# Side-chain swaps in a minibinder against the methyltransferase RsmD

The starting design is a 70-residue helical minibinder that lays its first and third helices against 16S rRNA (guanine(966)-N(2))-methyltransferase RsmD from Spirochaetales. All structures and binding outcomes described here are computed rather than measured.

Target sequence: MRVTGGKYKGYNIKCPPGEIRPTMDMVRESLFSIIDSELQGGTFLDLFGGSGIMSIEAVSRGAAKAVLIEKDKLKIPVILENLSICSEKSIFCHFISAELYLKRAKDSFDIIYCDPPFNYNHHIDLLKTFAEGKILNPGGLVLMHHPKEKPLPEILGKLKKIDTKKYGRSILDFYQG

Starting design: NEVFEEALELLIALGEEIEENPDKRGKRRFAELKLILERLKKKGKITEKEYRILIYYLQQRIDYAEEKNQ

Backbone model:
């Protein structure tokens, strides 16, 4: 995988063990083009961190801070290697579950990115947390990946679905709070 | 490398503990861990690459704690 834009464009990012379907460079480039204005100077949360590529892309393209959450211990050394290669100082990692992070978190974010594994079944619970809590800044975006077989609502509390993109069997929904 | 994995687990546990209960002892504990990591590298128990990864994470946790102190 390669960083697709910003100050780290062209940097090579290693894929961690167990990563079956890494996000394609073209998909990331398209996604970050869509959210570009909301990203500038903002804060970015990657709840299912994977390789760290989404946090790197965010800061590379102008985010002021990113926070990356990943519970899988097998991915940690690769994530840290990827971040250290960029010498990046604005990306912070928490190696706990998304649910535990959300329970403890005192930070708030302009963009929340969720790419959970396909066997994940708690998408609605996450959306409720973002709609009801303080973790999403006013007017902030939630980007939620889900299988097409697990459709998500158009509205949930203050969250309103404003766009949907299809990448094969995976759906990416854009919510604004 | 088992030594690397153990050092990483200690750093992760300490970082989470300090975030839950932030105090001045946390900075001292990070400094102690930095010295331990330097010794492990000098003794060949971890590689230079492994050391850089651990030091990167340690510094990230220090910076995060300092950011919270604004």
């Amino acid at each position: 995988m390669r960083v697709t834009g910003g100050k780290y464009k062209g940097y090579n990012i290693k894929c961690p063990p167990g990563e079956i379907r890494p996000t394609m460079d073209m998909v990331r480039e398209s996604l970050f083009s869509i959210i570009d204005s909301e990203l500038q100077g903002g804060t970015f949360l990657d709840l299912f961190g994977g390789s760290g590529i989404m946090s790197i892309e965010a800061v590379s393209r102008g985010a002021a801070k990113a926070v990356l959450i990943e519970k899988d211990k097998l991915k940690i050394p690769v994530i840290l290697e990827n971040l250290s290669i960029c010498s990046e100082k604005s990306i912070f990692c928490h190696f706990i579950s998304a649910e535990l992070y959300l329970k403890r978190a005192k930070d708030s974010f302009d963009i929340i990115y969720c790419d959970p594994p396909f066997n994940y079944n708690h998408h609605i619970d996450l959306l409720k947390t973002f709609a009801e809590g303080k973790i999403l800044n006013p007017g902030g975006l939630v980007l939620m990946h889900h299988p097409k077989e697990k459709p998500l609502p158009e509205i949930l509390g203050k969250l309103k679905k404003i766009d949907t993109k299809k990448y094969g069997r995976s759906i990416l929904d854009f919510y604004q709070g | 490398n088992e030594v690397f994995e153990e050092a990483l687990e200690l750093l992760i546990a300490l970082g989470e503990e300090i975030e839950e209960n932030p105090d001045k002892r946390g900075k001292r504990r990070f400094a102690e861990l930095k010295l331990i990591l330097e010794r492990l590298k000098k003794k060949g128990k971890i590689t230079e690459k492994e050391y850089r990864i651990l030091i990167y994470y340690l510094q990230q946790r220090i910076d995060y704690a300092e950011e919270k102190n604004q």

Binder residues Phe4, Leu8, Ile12, Ile53, Tyr56 and Tyr57 cover a hydrophobic patch that includes target Ile76, Pro77, Leu80, Leu83 and Phe95. Binder Gln60 and Arg61 hydrogen-bond to the backbone of an adjoining target strand, while binder Tyr64 rests on its Phe92 and His94. Salt bridges line the rim. Each candidate adds swaps to the best binder so far, called the baseline, and is compared with it.

## Helix 1 and the polar rim

Candidate 1 carries E19S, and its predicted affinity improves. Binder Glu19 hydrogen-bonds to target His94, which serine only grazes. Binder Glu16 now packs against that histidine and gives up its salt bridge to target Arg104, so the smaller residue may help by making room for a neighbour. The swap is retained.

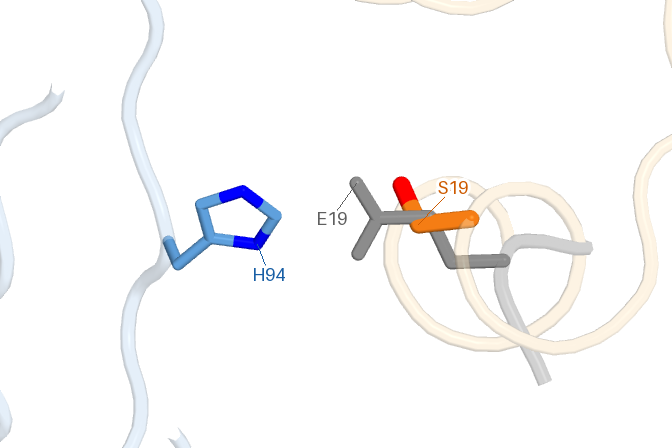
E19S beside target His94, with the old side chain in gray, the new one in orange and the target in blue. The close-ups each come from a single predicted structure, whose polar contacts are dashed; the text follows the consensus of the predictions, so the two can differ.

Candidate 2, with E9D and E38K, is predicted to perform better than the baseline. The shorter Asp9 keeps the salt bridge to target Lys73, and binder position 38, on helix 2, has no stable contact before or after. The contacts do not explain the gain. Both swaps are carried forward.

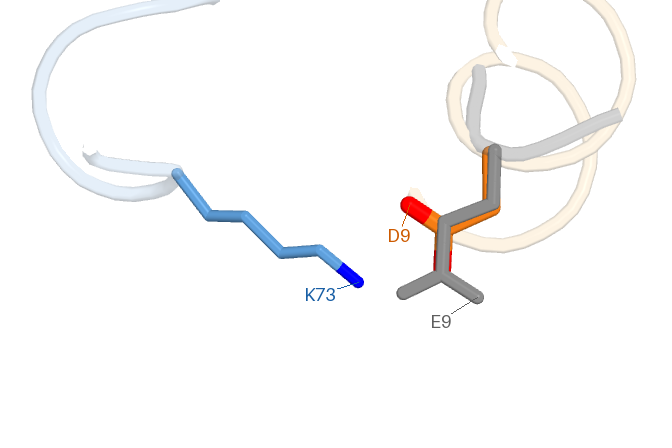
E9D beside target Lys73.

## The aromatic residues of helix 3 and the acidic end of helix 1

In candidate 3, E20Y, Y56H and D63M together loosen predicted binding sharply. His56 still touches target Leu83 and Ser84 but lacks tyrosine's packing on target Leu80 and its hydrogen bond to the Glu88 backbone. Tyr20 stays against target Arg104, and Met63 reaches target Lys89. The shorter ring at position 56 is a plausible cause, though it is not isolated.

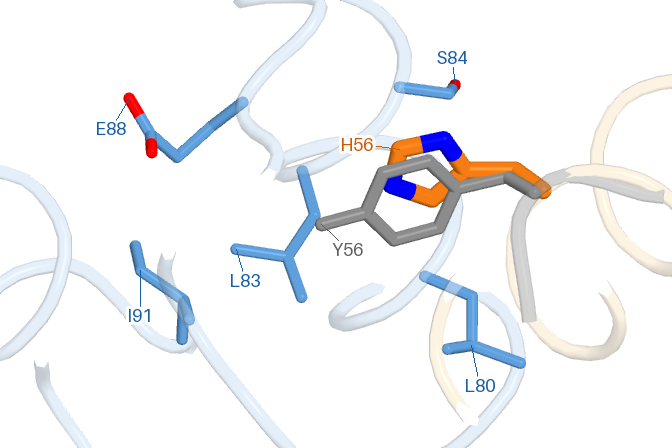
Y56H among target Leu80, Leu83, Ser84 and Glu88.

Modelled binding for candidate 4, which combines E16A, S19E and Y64W, seems far weaker than for the baseline. Ala16 loses contact with target His94 and Ile96, although the restored Glu19 bonds to that histidine. Trp64 covers target Val67, Phe92 and His94 but forfeits tyrosine's hydrogen bonds to target His94 and Asp107. The added contacts apparently cannot offset these losses.

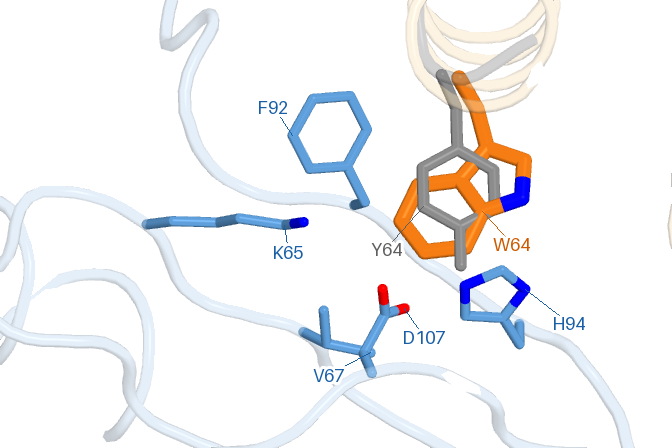
Y64W near target Val67, Phe92, His94 and Asp107.

For candidate 5, bearing I53L and Y64Q, computed affinity declines. Leu53 adds target Pro77 to its contacts with Leu80 and Glu81. Gln64 still bonds to target His94 but no longer packs on it or bonds to Asp107. Elsewhere, binder Arg61 loses its bond to the target backbone, and binder Glu20 gains a backbone hydrogen bond with target Lys106. Losing the ring may outweigh the gains.

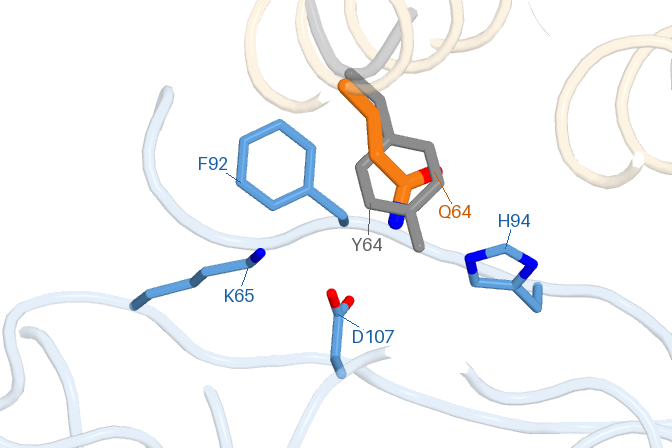
Y64Q near target Lys65, Phe92, His94 and Asp107.

Candidate 6, with E16V and E20Y, is expected to perform worse than the baseline. Val16 keeps target Ile96 but cannot replace glutamate's hydrogen bond to target His94, and binder Tyr64 also loses its bond to that histidine. Tyr20 finds no lasting partner. This polar edge may be poorly suited to losing both carboxylates.

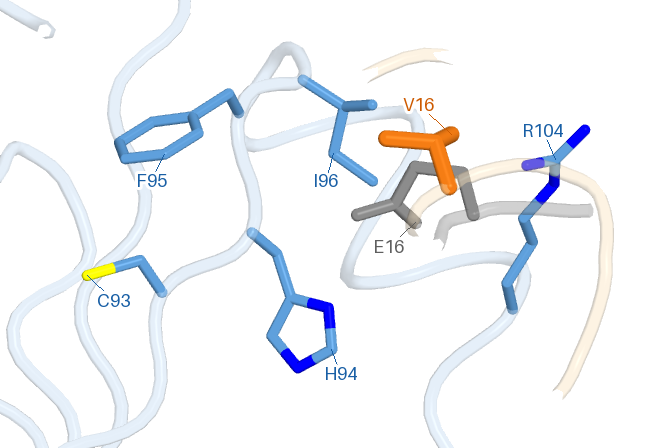
E16V near target His94, Ile96 and Arg104.

## The hydrophobic patch and the strand edge

Introduced into the baseline as candidate 7, Y56G, Y57F and K68R weaken predicted binding. Glycine gives up all of tyrosine's contacts, with target Leu80, Leu83, Ser84 and Glu88, and generally destabilizes helices. Phe57 preserves the packing on target Leu80 and Phe95, and Arg68 remains as marginal as the lysine it replaces. Position 56 is therefore the likeliest source of the loss.

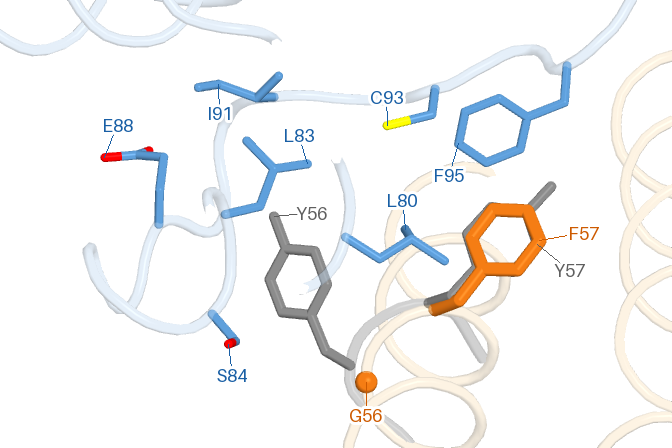
Y57F and Y56G near target Leu80, Leu83, Ser84 and Phe95.

Computed binding strength for candidate 8, carrying I53L, Y57F and Q60N, seems higher than for the baseline. Leu53 again reaches target Pro77, and Phe57 adds target Cys93. The shorter Asn60 stops packing on Cys93 yet keeps the hydrogen bonds to the target backbone at Ile91 and Cys93. Binder Glu67 gains contact with target Phe92, while binder Tyr64 loses its bond to target His94. The helix may sit more snugly, but no single swap can be credited. All three enter the baseline.

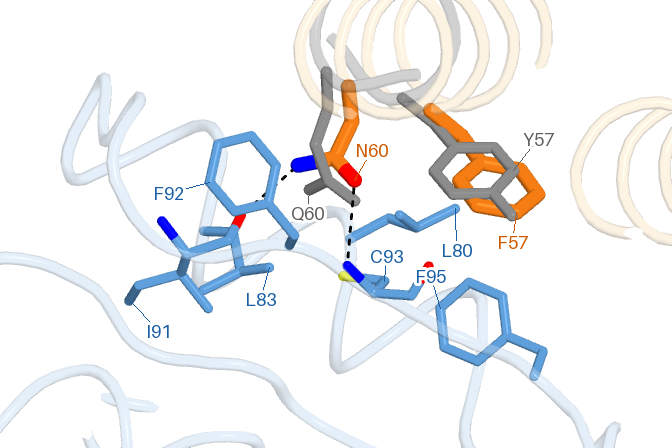
Q60N and Y57F near target Leu80, Ile91, Phe92, Cys93 and Phe95.

For candidate 9, I12Q alone, predicted affinity falls steeply. Binder Ile12 packs on target Phe95. Glutamine keeps that contact, bonds to the same residue's backbone and touches target His94, but binder Glu16 and Glu20 lose their packing on target Ile96 and Arg104, respectively. The new bond probably fails to repay the cost of burying an amide and disturbing its neighbours.

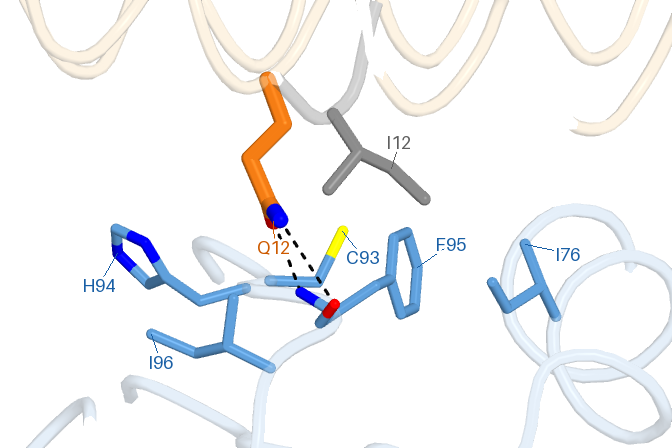
I12Q among target Ile76, His94, Phe95 and Ile96.

## The strand face and its charged border

Candidate 10, with E20V, Q59K and Y64Q, is predicted to perform far worse than the baseline. Beforehand, binder Glu20 touches target Arg104, binder Gln59 has no regular partner, and binder Tyr64 engages target Phe92, His94 and Asp107. The variant cannot be placed reliably on the target, so its contacts offer no explanation.

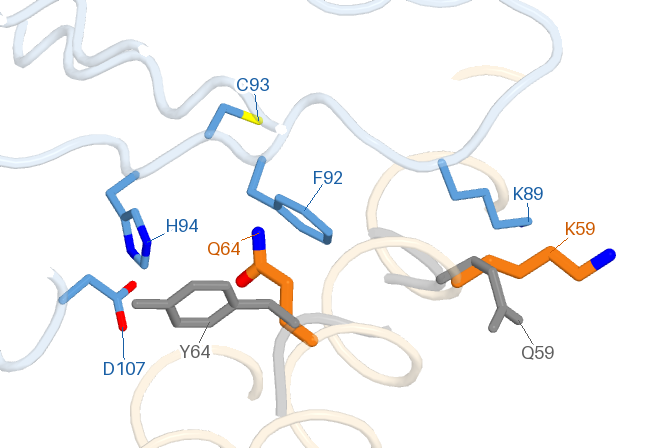
Y64Q and Q59K with target Lys89, Phe92, His94 and Asp107.

In candidate 11, K24P and Y64Q loosen modelled binding. Binder position 24 makes no consistent contact as either residue. Gln64 trades packing on target His94 and the bond to target Asp107 for a bond to the histidine. New polar links, from binder Glu20 to target Arg104 and binder Arg61 to target His94, apparently do not compensate.

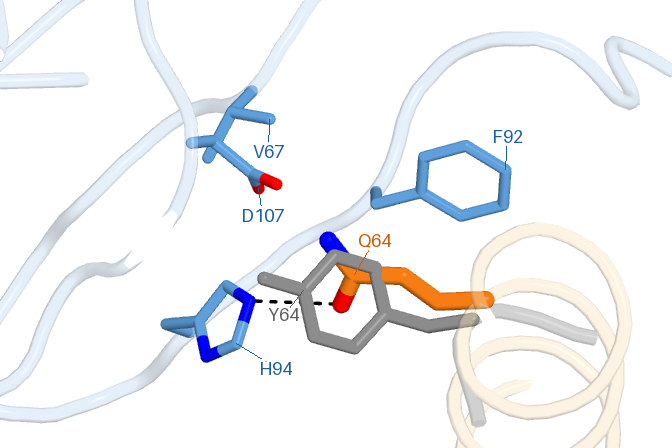
Y64Q beside target Val67, Phe92, His94 and Asp107.

Predicted binding for candidate 12, combining E20V, Y64Q and K68R, seems weaker than for the baseline. Arg68 preserves the salt bridge to target Asp107, and Val20 exchanges packing on target Arg104 for a backbone hydrogen bond with Lys106. Gln64 again lacks tyrosine's packing on target His94 and its bond to Asp107, making it the main suspect.

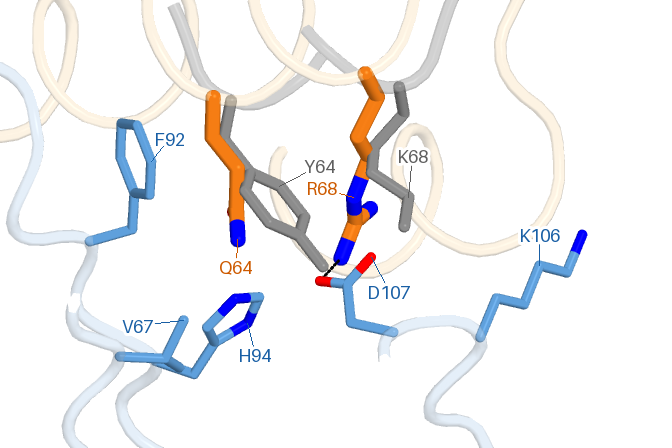
Y64Q and K68R near target Phe92, His94, Lys106 and Asp107.

For candidate 13, with L10E and Y64Q, computed affinity drops markedly. Binder position 10 has no steady partner either way. Gln64 here touches both target Phe92 and His94 but still misses Asp107, suggesting that contact from a flexible amide is no substitute for a ring and its hydroxyl.

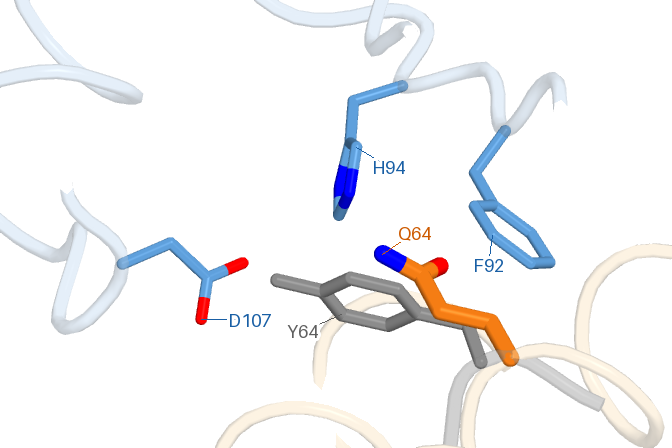
Y64Q beside target Phe92, His94 and Asp107.

Candidate 14 carries Y64Q alone and is predicted to perform far worse than the baseline. Glutamine touches target Phe92 and bonds to His94, but the packing on that histidine and the bond to target Asp107 disappear. Binder Tyr56, Arg61 and Asp63 gain contacts without rescuing the design. This swap is thus sufficient for a large loss, probably because tyrosine both covers the target's rings and reaches the aspartate beyond them.

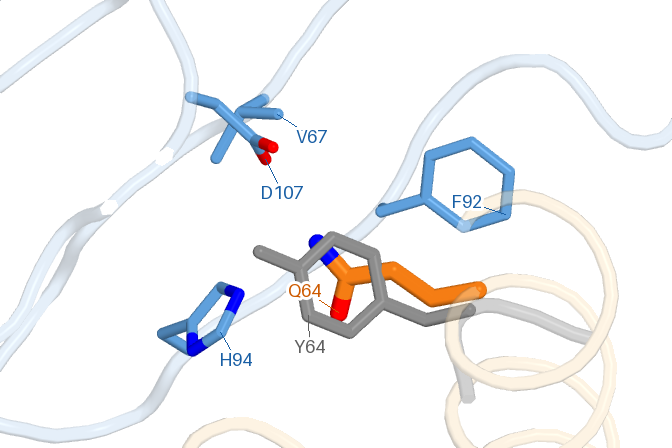
Y64Q with target Val67, Phe92, His94 and Asp107.

Built into the baseline as candidate 15, D63G and Y64Q greatly weaken predicted binding. Binder position 63 only brushes target Phe92 as either residue, and Gln64 again bonds to target His94 instead of Asp107. The missing tyrosine could account for the result without any contribution from glycine.

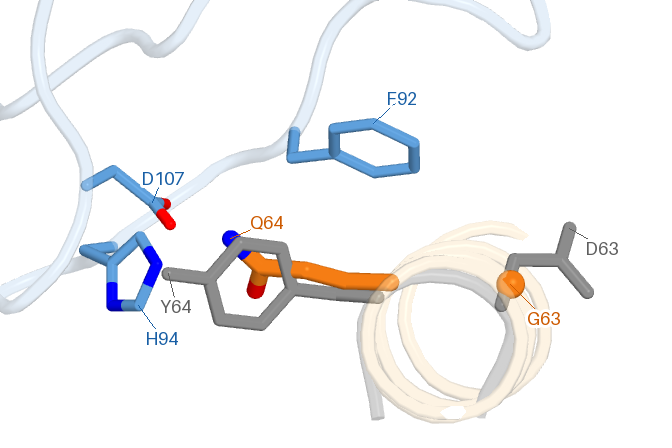
Y64Q and D63G near target Phe92, His94 and Asp107.

Modelled binding strength for candidate 16, with L10E and E20V, seems level with the baseline. Binder position 10 still has no stable contact, and Val20 lies against target Arg104 as glutamate does. A charge at position 20 appears dispensable, but neither swap is adopted.

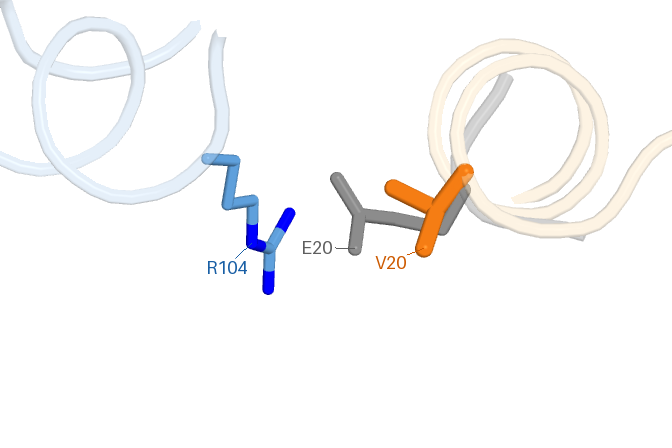
E20V beside target Arg104.

For candidate 17, pairing E20V with Y64Q, expected affinity declines sharply. Its placement is too uncertain for new contacts to be assigned. Since valine is tolerated in candidate 16 and Y64Q is damaging alone, removal of binder Tyr64 is the probable cause.

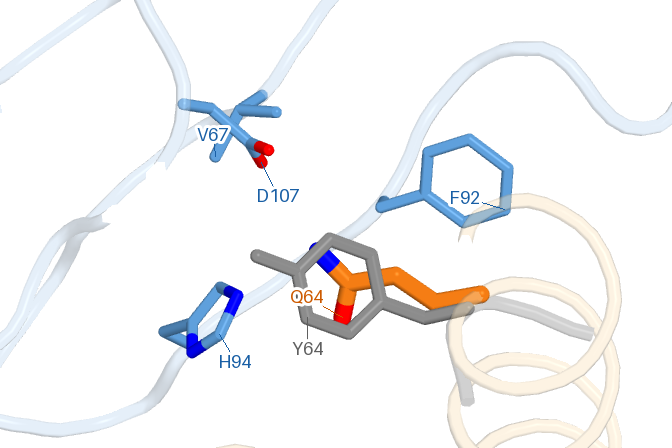
Y64Q shown with target Val67, Phe92, His94 and Asp107.

Candidate 18, with L8M, E16R and K68N, is predicted to perform far worse than the baseline. Met8 keeps leucine's contact with target Ile76. Arg16 abandons target His94 and Ile96 and brings a positive charge close to target Arg104, while Asn68 loses the salt bridge to target Asp107. Repulsion and lost pairing may both contribute.

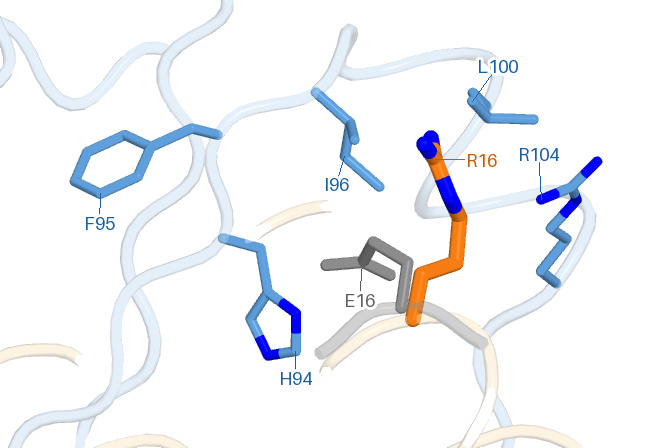
E16R near target His94, Ile96, Leu100 and Arg104.

## The interface as a whole

The best design is candidate 8, which carries E9D, E19S, E38K, I53L, Y57F and Q60N. Its interface is modelled with confidence, and it is predicted to bind far better than the starting design.

Final sequence: NEVFEEALDLLIALGEEISENPDKRGKRRFAELKLILKRLKKKGKITEKEYRLLIYFLQNRIDYAEEKNQ

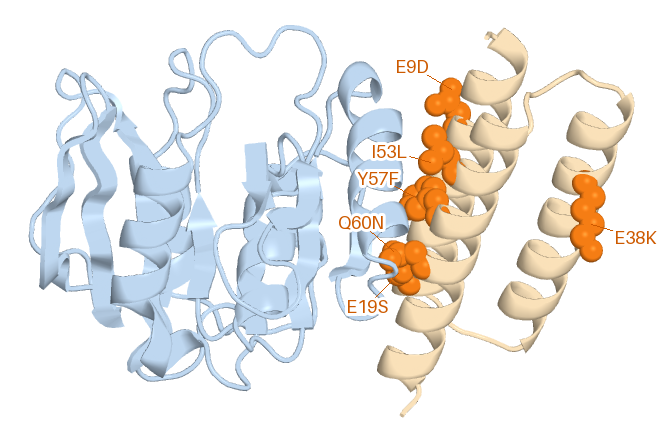
The final complex, with the target in pale blue, the binder in pale orange and side chains that differ from the start as orange spheres.

The predictions favor a hydrophobic centre bordered by well-placed polar groups. Single swaps give the clearest support to binder Tyr64, which spans target Phe92, His94 and Asp107, to nonpolar Ile12 against target Phe95, and to a small serine at binder position 19. Combined swaps support binder Leu53, Tyr56 and Phe57 around target Leu80, with a short amide at binder position 60 bonding to the strand backbone.

At the rim, the favored design has acidic residues at binder positions 9, 16 and 67, facing target Lys73, His94 and Lys65, and a positive residue at 68, facing target Asp107. Binder positions 10 and 20 appear more permissive. The predictions argue against glutamine at binder positions 12 or 64 and, less directly, against shrinking position 56 or replacing Glu16, particularly with a positive charge near target Arg104.